Side-chain replacements in an antibody Fv against inosine/xanthosine triphosphatase

The target was inosine/xanthosine triphosphatase from Lacihabitans soyangensis.

Target sequence: MMKRVIVASKNPVKVKATQIGFESMFDQQKFVFEGVEVGSGVSDQPMGDEETFNGAYNRAVKAREQFSNADFWVGIEGGNIAHNPTEMEAMAWIVVLNQTKMGKARTAGFFLPKKCLVLK

Starting Fv, numbered sequentially along each chain: VH: EVKLVESGEGLVKPGGSLKLSCAASGFSFDDYEMSWVRQTPEKRLDWVAYIRRYTDSKYYADTVKGRFTISRDNARNTLYLQMSSLKSEDTAMYYCTRVVVEQGQEIFDVWGTGTTVTVSS VL: DIVMTQSQKFMSTSVGDRVSVTCKASQNINKYLAWYQQKSGQSPKVVIYSASTRFSGVPDRFTGSGSGTDFTLTISNVQSEDLAEYFCHQDYSDSTTFGGGTKLEIK

Modelled complex:
């Protein structure tokens, strides 16, 4: 049986990242990847590690609920972490669900210029 | 308009080699998985090979594994099929196909016009 | 490999009639079945996917049904342009396979 992966975003960058990650981990198996539109339940630019994780998790759960005929559901949410008034880190959480289990990973972050800190 | 045009038709002897090309136009070639499907003289359709977008991972039907190589050149919007150790059973019309995913299913949504490969003594 | 069987090689019908083309899978393929139409001298084109979903631009008279192992393509109010060969195709396994085809003839 060919395994089917729902990516909880239509964003090509997120679909591509999922393909790279799955094929790196499972190089002997072909997967079908499909991006779908779901909401995150968090702000457009989540602030803090927990809000960003919840966004990725919520996307994966909503995708599993709405597109249940698959093997894996992947949520990816980008967000920001304010370490102090002058340092803000951009990163992303990745959540992978199957029927019963969750895997999670956080990307390496990068620090934003101060000018970006005054935008919502 | 979305278009796929194959080339490289040939008559070869068993054990010979041939390279097929497929020129793509009218769409963002890099963003699609691509495949080769062949139709035998008896009109049977056989999937041959598949190449993933982005990662260029390659998958083959068991009957051609080790003998055929699919590849792509995204800068030239071209798909290739390098065939070697050809057998009479490889005689077919070879179609270049574009792959899309709908409701978790991969479908061949665009087909080229086909190019003929004949393997005969 | 999953064997896709179309037991009827040829079918004859008349304009306005209703015809059904059948396809059996050698194992449960869920809903991962497509139907391709090939007119003489042309490349195949997809008409149905996910067993019952019409591809864009396909007339309402084309209906797909079935799941598991038994699938049917039904053409109601058959038109002369429906003269073609019809192939089922499974995408359940990574070694995807086609049925042997059913040639629809209009008399």
């Amino acid at each position: 049986m060919m395994k089917r992966v729902i990516v909880a975003s239509k964003n090509p960058v997120k679909v591509k990242a999922t393909q790279i990650g799955f094929e790196s981990m499972f190089d002997q198996q072909k997967f079908v990847f499909e991006g779908v539109e779901v909401g995150s339940g968090v702000s457009d630019q989540p602030m803090g590690d927990e809000e960003t994780f919840n966004g990725a998790y919520n996307r994966a759960v909503k995708a599993r609920e709405q597109f249940s005929n698959a093997d894996f559901w992947v949520g990816i949410e980008g967000g920001n972490i304010a370490h102090n008034p002058t340092e803000m880190e951009a990163m992303a959480w990745i959540v992978v669900l199957n029927q019963t289990k969750m895997g999670k990973a956080r990307t390496a972050g990068f620090f934003l210029p101060k000018k970006c800190l005054v935008l919502k | 308009e979305v278009k796929l045009v194959e080339s490289g038709e040939g008559l070869v002897k068993p054990g010979g080699s041939l390279k097929l090309s497929c020129a793509a136009s009218g769409f963002s070639f890099d963003d699609y998985e691509m495949s080769w499907v062949r139709q035998t003289p008896e009109k049977r359709l056989d999937w041959v090979a598949y190449i993933r977008r982005y990662t260029d991972s390659k998958y083959y039907a068991d009957t051609v594994k080790g003998r055929f190589t699919i590849s792509r050149d995204n800068a030239r919007n071209t798909l290739y099929l390098q065939m070697s150790s050809l057998k009479s059973e490889d005689t077919a019309m070879y179609y270049c196909t574009r792959v899309v995913v709908e409701q978790g299913q991969e479908i061949f949504d665009v087909w080229g016009t086909g190019t003929t490969v004949t393997v005969s003594s | 490999d999953i064997v896709m069987t179309q037991s009827q090689k040829f079918m004859s019908t008349s304009v306005g009639d209703r015809v059904s083309v059948t396809c059996k899978a050698s194992q449960n393929i869920n809903k991962y079945l497509a139907w391709y139409q090939q007119k003489s001298g042309q490349s195949p084109k997809v008409v149905i996917y996910s067993a019952s979903t019409r591809f864009s631009g396909v007339p309402d008279r084309f209906t797909g049904s079935g799941s598991g192992t038994d699938f049917t393509l039904t053409i109601s109010n058959v038109q002369s342009e429906d003269l073609a060969e019809y192939f089922c195709h499974q995408d359940y396994s990574d070694s995807t396979t086609f049925g042997g085809g059913t040639k629809l003839e209009i008399k």

All structures and binding effects described here were predicted by computation, and none is an experimental finding.

As a result of heavy-chain Y54F in CDR-H2, predicted affinity fell below that of the template, the best design so far and initially the starting Fv. The tyrosine had rested against target K16. Phenylalanine removed only the hydroxyl, suggesting that this polar tip mattered, although the variant could not be placed reliably enough to show why.

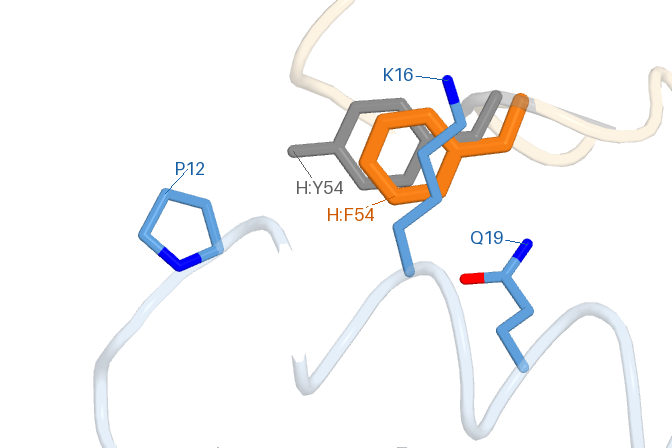
Heavy-chain Y54F near target P12, K16 and Q19, with the old side chain gray, the new one orange and target residues blue. These views use one predicted model apiece and draw its polar contacts as dashes; some don't hold up in repeat predictions, and the text doesn't count them.

With heavy-chain Y59N, also in CDR-H2, modelled binding became much worse. The tyrosine had lain against target K30, and the variant's position on the target was uncertain. Asparagine probably lacked the reach and surface to cover the lysine's hydrocarbon stem.

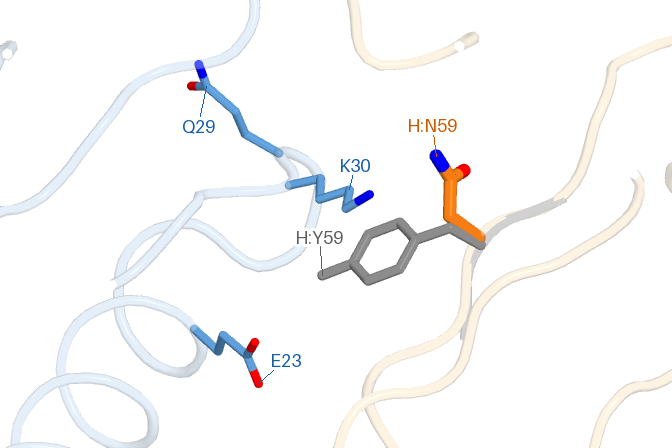
Heavy-chain Y59N, laid onto the earlier design's pose, near target E23, Q29 and K30.

The combined effect of heavy-chain Y54T and Q103M was a reduction in predicted binding. Threonine replaced the ring beside target K16, while methionine replaced a CDR-H3 residue whose backbone had hydrogen-bonded to target E34. No dependable binding geometry emerged, and the loss could not be assigned to either replacement.

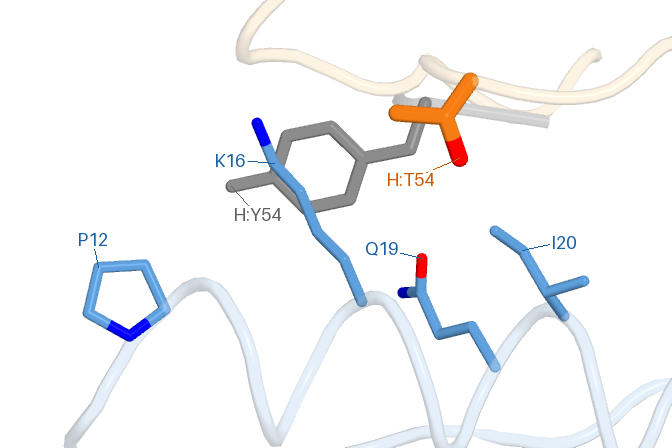
Heavy-chain Y54T near target P12, K16, Q19 and I20.

Light-chain D94T, in CDR-L3, raised the computed affinity. Both side chains leaned on target K30, and elsewhere light-chain Y32 lost a hydrogen bond to target R4, so the contacts did not explain the gain. The aspartate had formed no salt bridge, and a neutral residue may have been less costly to shield from water. This variant became the template.

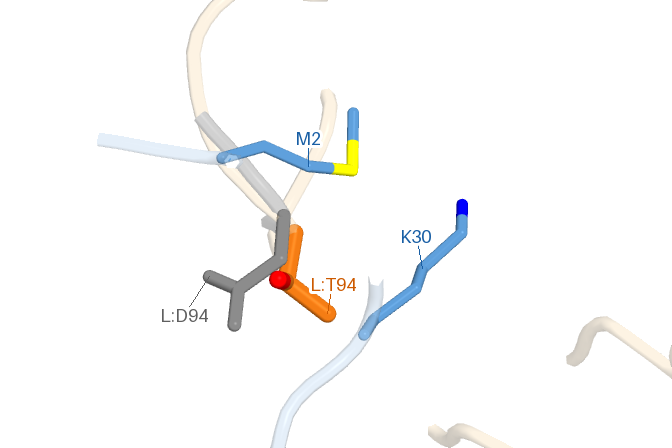
Light-chain D94T near target M2 and K30.

As a result of heavy-chain E106Q in CDR-H3, predicted affinity decreased. Glutamine kept the contact with target V32 but lost the salt bridge to target K30, with no bond in its place. Light-chain Y32 gained hydrogen bonds to target N69, while light-chain Y92 lost its backbone pairing with target M2. Leaving the lysine without this partner was a plausible cause, and the template was retained.

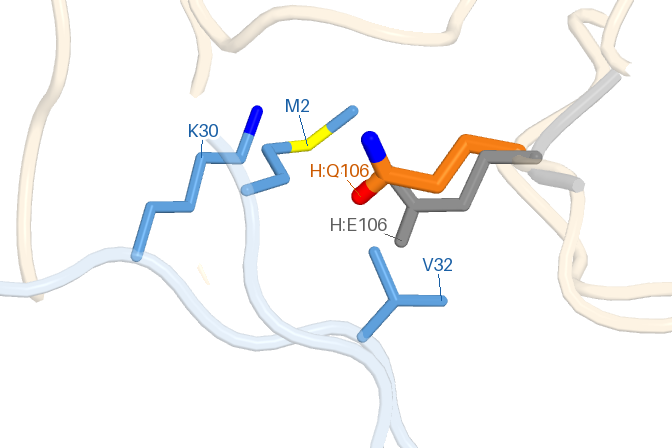
Heavy-chain E106Q near target M2, K30 and V32.

When it came to light-chain Y32T in CDR-L1, modelled binding worsened sharply. The ring had lain against target R4, and the variant had no well-defined placement. An aromatic face suits arginine's flat, charged end, and threonine presumably offered no equivalent support.

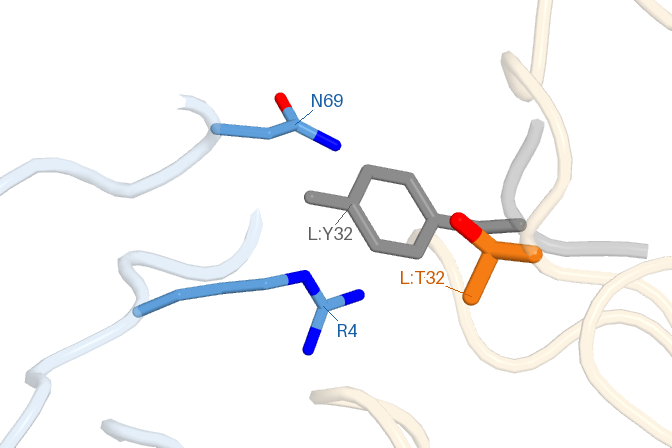
Light-chain Y32T near target R4 and N69.

The effect of heavy-chain T55L with light-chain S93A was a large reduction in predicted binding. The CDR-H2 threonine had nestled against Q19, I20 and E23 of a target helix and hydrogen-bonded to E23, whereas the CDR-L3 serine only grazed target M2. Leucine was bulkier and could not make that bond, but the uncertain structure and the paired replacements left the cause unresolved.

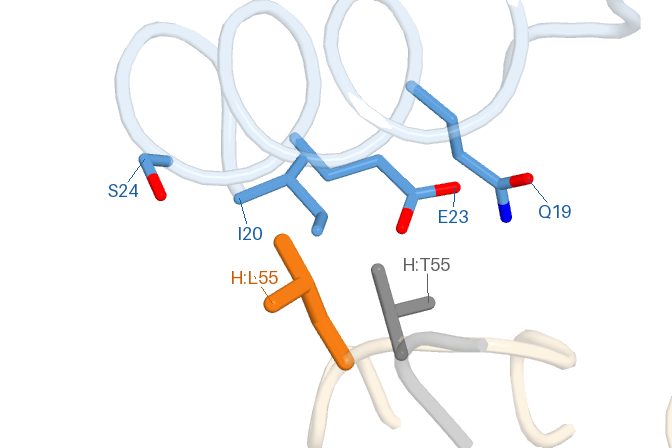
Heavy-chain T55L near target Q19, I20, E23 and S24.

Heavy-chain R52S, in CDR-H2, raised the computed affinity greatly. Arginine had formed a salt bridge with target E23, bonded to the backbone of target F31 and touched target F33. Serine made just a hydrogen bond to E23. Heavy-chain S57 lost its own bond to E23, and light-chain Y92 its pairing with target M2.

Around target Q19, however, heavy-chain E33 gained a hydrogen bond, despite approaching the like-charged target E23, and heavy-chain R53 exchanged a backbone bond for packing. The smaller side chain may have let the heavy chain settle better against the helix. This variant became the template.

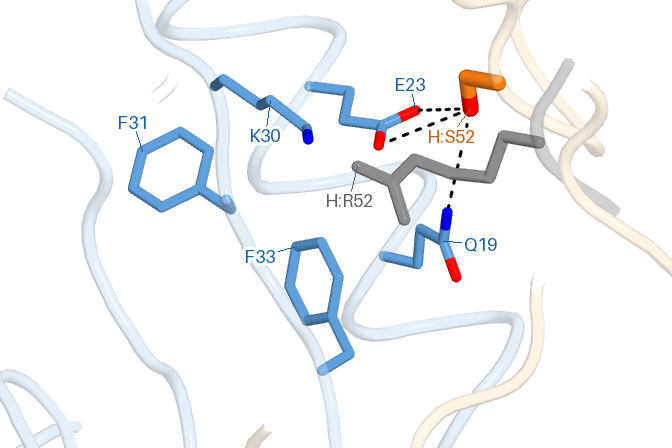
Heavy-chain R52S near target Q19, E23, K30, F31 and F33.

As a result of heavy-chain Y59E and G104Y, predicted affinity dropped steeply. Y59 had covered target Q29 and K30 and hydrogen-bonded to their backbone, while the backbone of G104 in CDR-H3 had bonded to target R4 and E34. Losing one ring or crowding in another could each have been responsible, and the structure was too uncertain to distinguish them.

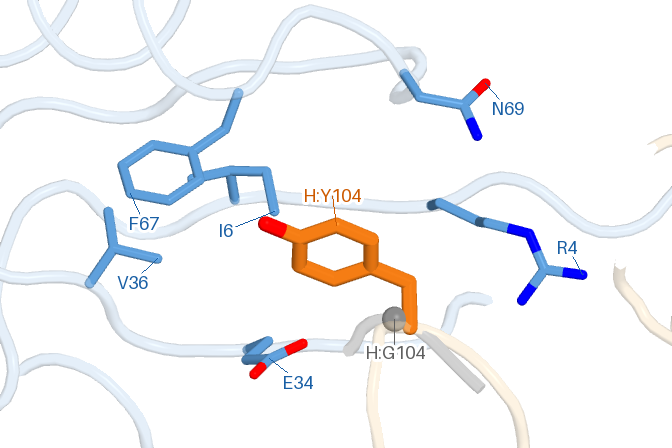
Heavy-chain G104Y near target R4, I6, E34, V36, F67 and N69.

When heavy-chain E106Q was made in the newer template, modelled binding stayed about where it was. This time glutamine replaced the salt bridge to target K30 with a hydrogen bond, still touching target V32, and the close approach of heavy-chain E33 to target E23 disappeared. A neutral partner for the lysine apparently sufficed when it actually made a bond. The template kept its glutamate.

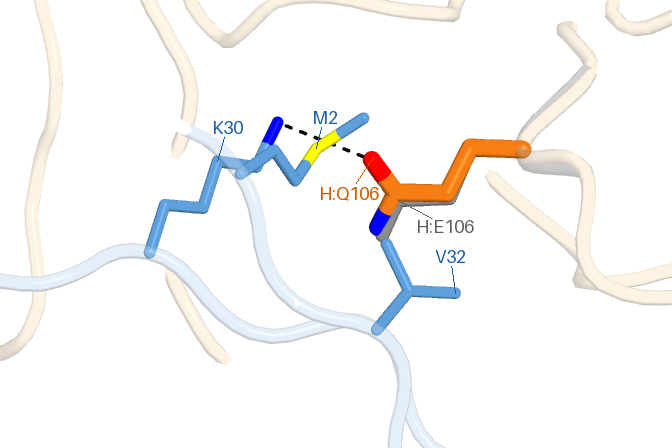
Heavy-chain E106Q near target M2, K30 and V32.

The effect of heavy-chain S28N together with G104L was an improvement in predicted binding. Position 28, in CDR-H1, made no lasting target contact with either side chain. Leucine preserved the glycine's backbone bonds to target R4 and E34 and added packing against target R4, I6 and A70. R4 also gained a bond from the light-chain Y92 backbone and lost one from light-chain Y32.

Covering this largely nonpolar patch was a reasonable explanation, although leucine was not tested alone. Both replacements entered the template.

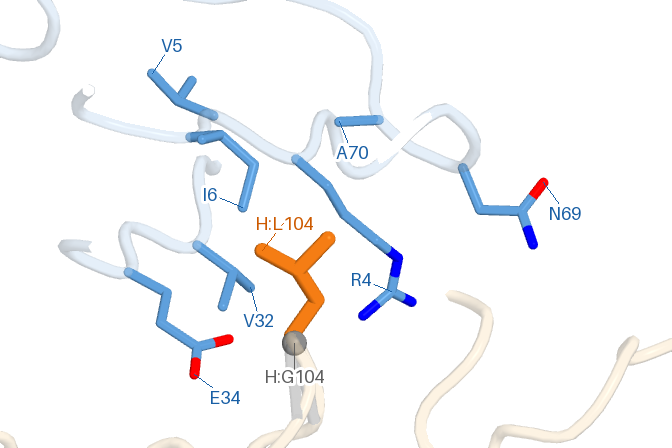
Heavy-chain G104L near target R4, V5, I6, V32, E34, N69 and A70.

Heavy-chain S57R, in CDR-H2, neither clearly raised nor lowered the computed affinity. Serine had only brushed target E23, whereas arginine bonded to the backbone of target E23, F26 and D27 and lay against E23 and D27. Meanwhile, heavy-chain S52 lost its bond to E23 and heavy-chain Y59 its packing with target Q29. Gains and losses may have cancelled, and the replacement was not kept.

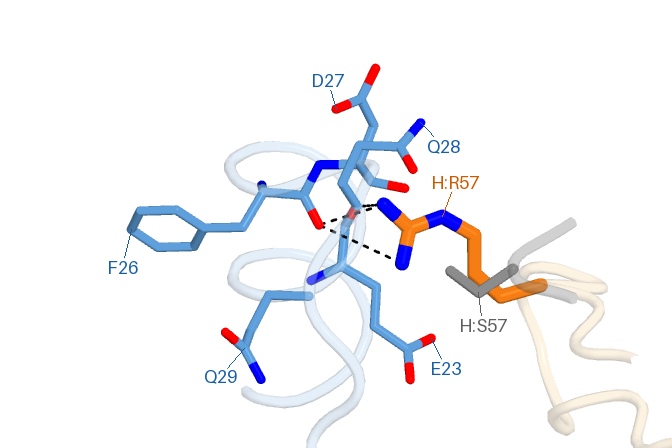
Heavy-chain S57R near target E23, F26, D27, Q28 and Q29.

As a result of heavy-chain Y59L and light-chain S93P, predicted affinity decreased. Leucine still touched target K30 but lost the tyrosine's packing with Q29 and its bonds to the target backbone. Proline added contact with target M2 and K30, yet light-chain D91 and Y92 lost their backbone bonds to target R4. Either replacement could have outweighed the contacts gained elsewhere.

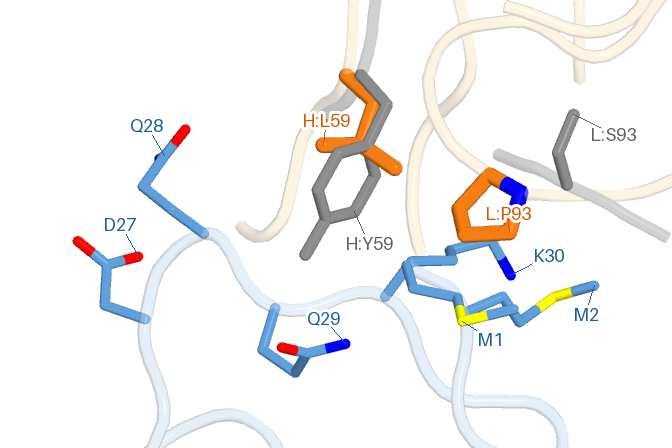
Heavy-chain Y59L and light-chain S93P near target M1, M2, D27, Q28, Q29 and K30.

With heavy-chain V100A in CDR-H3, modelled binding was essentially unchanged. Neither side chain made steady contact with the target, which probably explained why removing two methyl groups mattered little. The template kept valine.

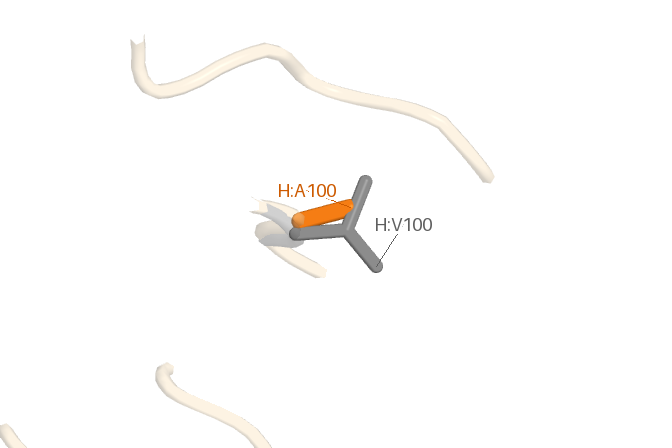
Heavy-chain V100A, with no target residue close enough to be drawn.

The effect of heavy-chain Y50E in CDR-H2 on predicted binding was roughly neutral. Glutamate exchanged the ring's packing against target K30 for a salt bridge. However, heavy-chain Y59 lost its backbone-directed hydrogen bonds and its contact with target Q29, and heavy-chain E102 approached the like-charged target E34. These costs may have offset the new ion pair, and the replacement was not adopted.

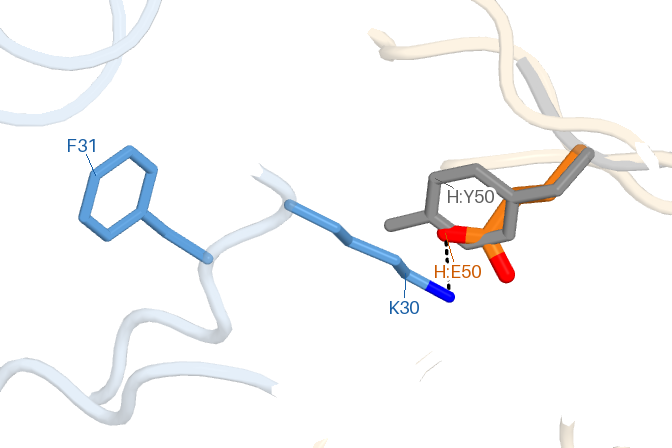
Heavy-chain Y50E near target K30 and F31.

The best design overall carried heavy-chain S28N, R52S and G104L with light-chain D94T. It had a confidently modelled interface and was predicted to bind far better than the starting Fv.

Final Fv: VH: EVKLVESGEGLVKPGGSLKLSCAASGFNFDDYEMSWVRQTPEKRLDWVAYISRYTDSKYYADTVKGRFTISRDNARNTLYLQMSSLKSEDTAMYYCTRVVVEQLQEIFDVWGTGTTVTVSS VL: DIVMTQSQKFMSTSVGDRVSVTCKASQNINKYLAWYQQKSGQSPKVVIYSASTRFSGVPDRFTGSGSGTDFTLTISNVQSEDLAEYFCHQDYSTSTTFGGGTKLEIK

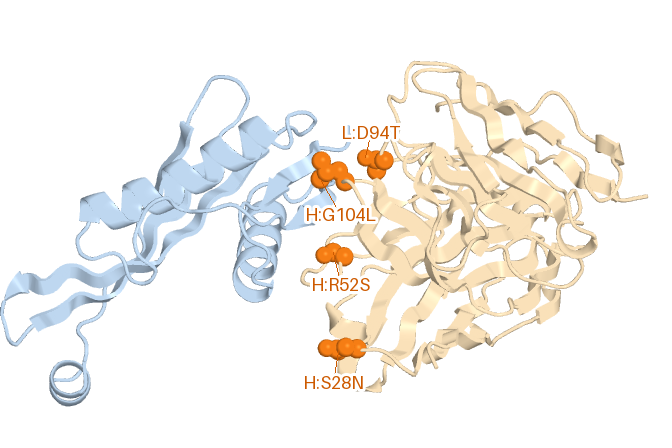
The final complex, with the target pale blue, the Fv pale orange and side chains that differ from the start shown as orange spheres.

At the target helix bearing K16, Q19, I20 and E23, the predictions favored a small hydrogen-bonding residue at heavy-chain 52, tyrosine at 54 and, less certainly, threonine at 55. Around target K30, they favored tyrosine at heavy-chain 59, a side chain at heavy-chain 106 that bonded to the lysine, and threonine over aspartate at light-chain 94. Target R4 was best served by the ring of light-chain Y32, with light-chain D91 supplying a salt bridge. Leucine at heavy-chain 104, tested only in combination, appeared to suit target I6 and A70 while preserving backbone bonds to target R4 and E34.

The predictions argued against replacing the tyrosines at heavy-chain 54 and 59 or light-chain 32, and against the bulky arginine at heavy-chain 52. Added charges brought no computed benefit where they displaced existing contacts.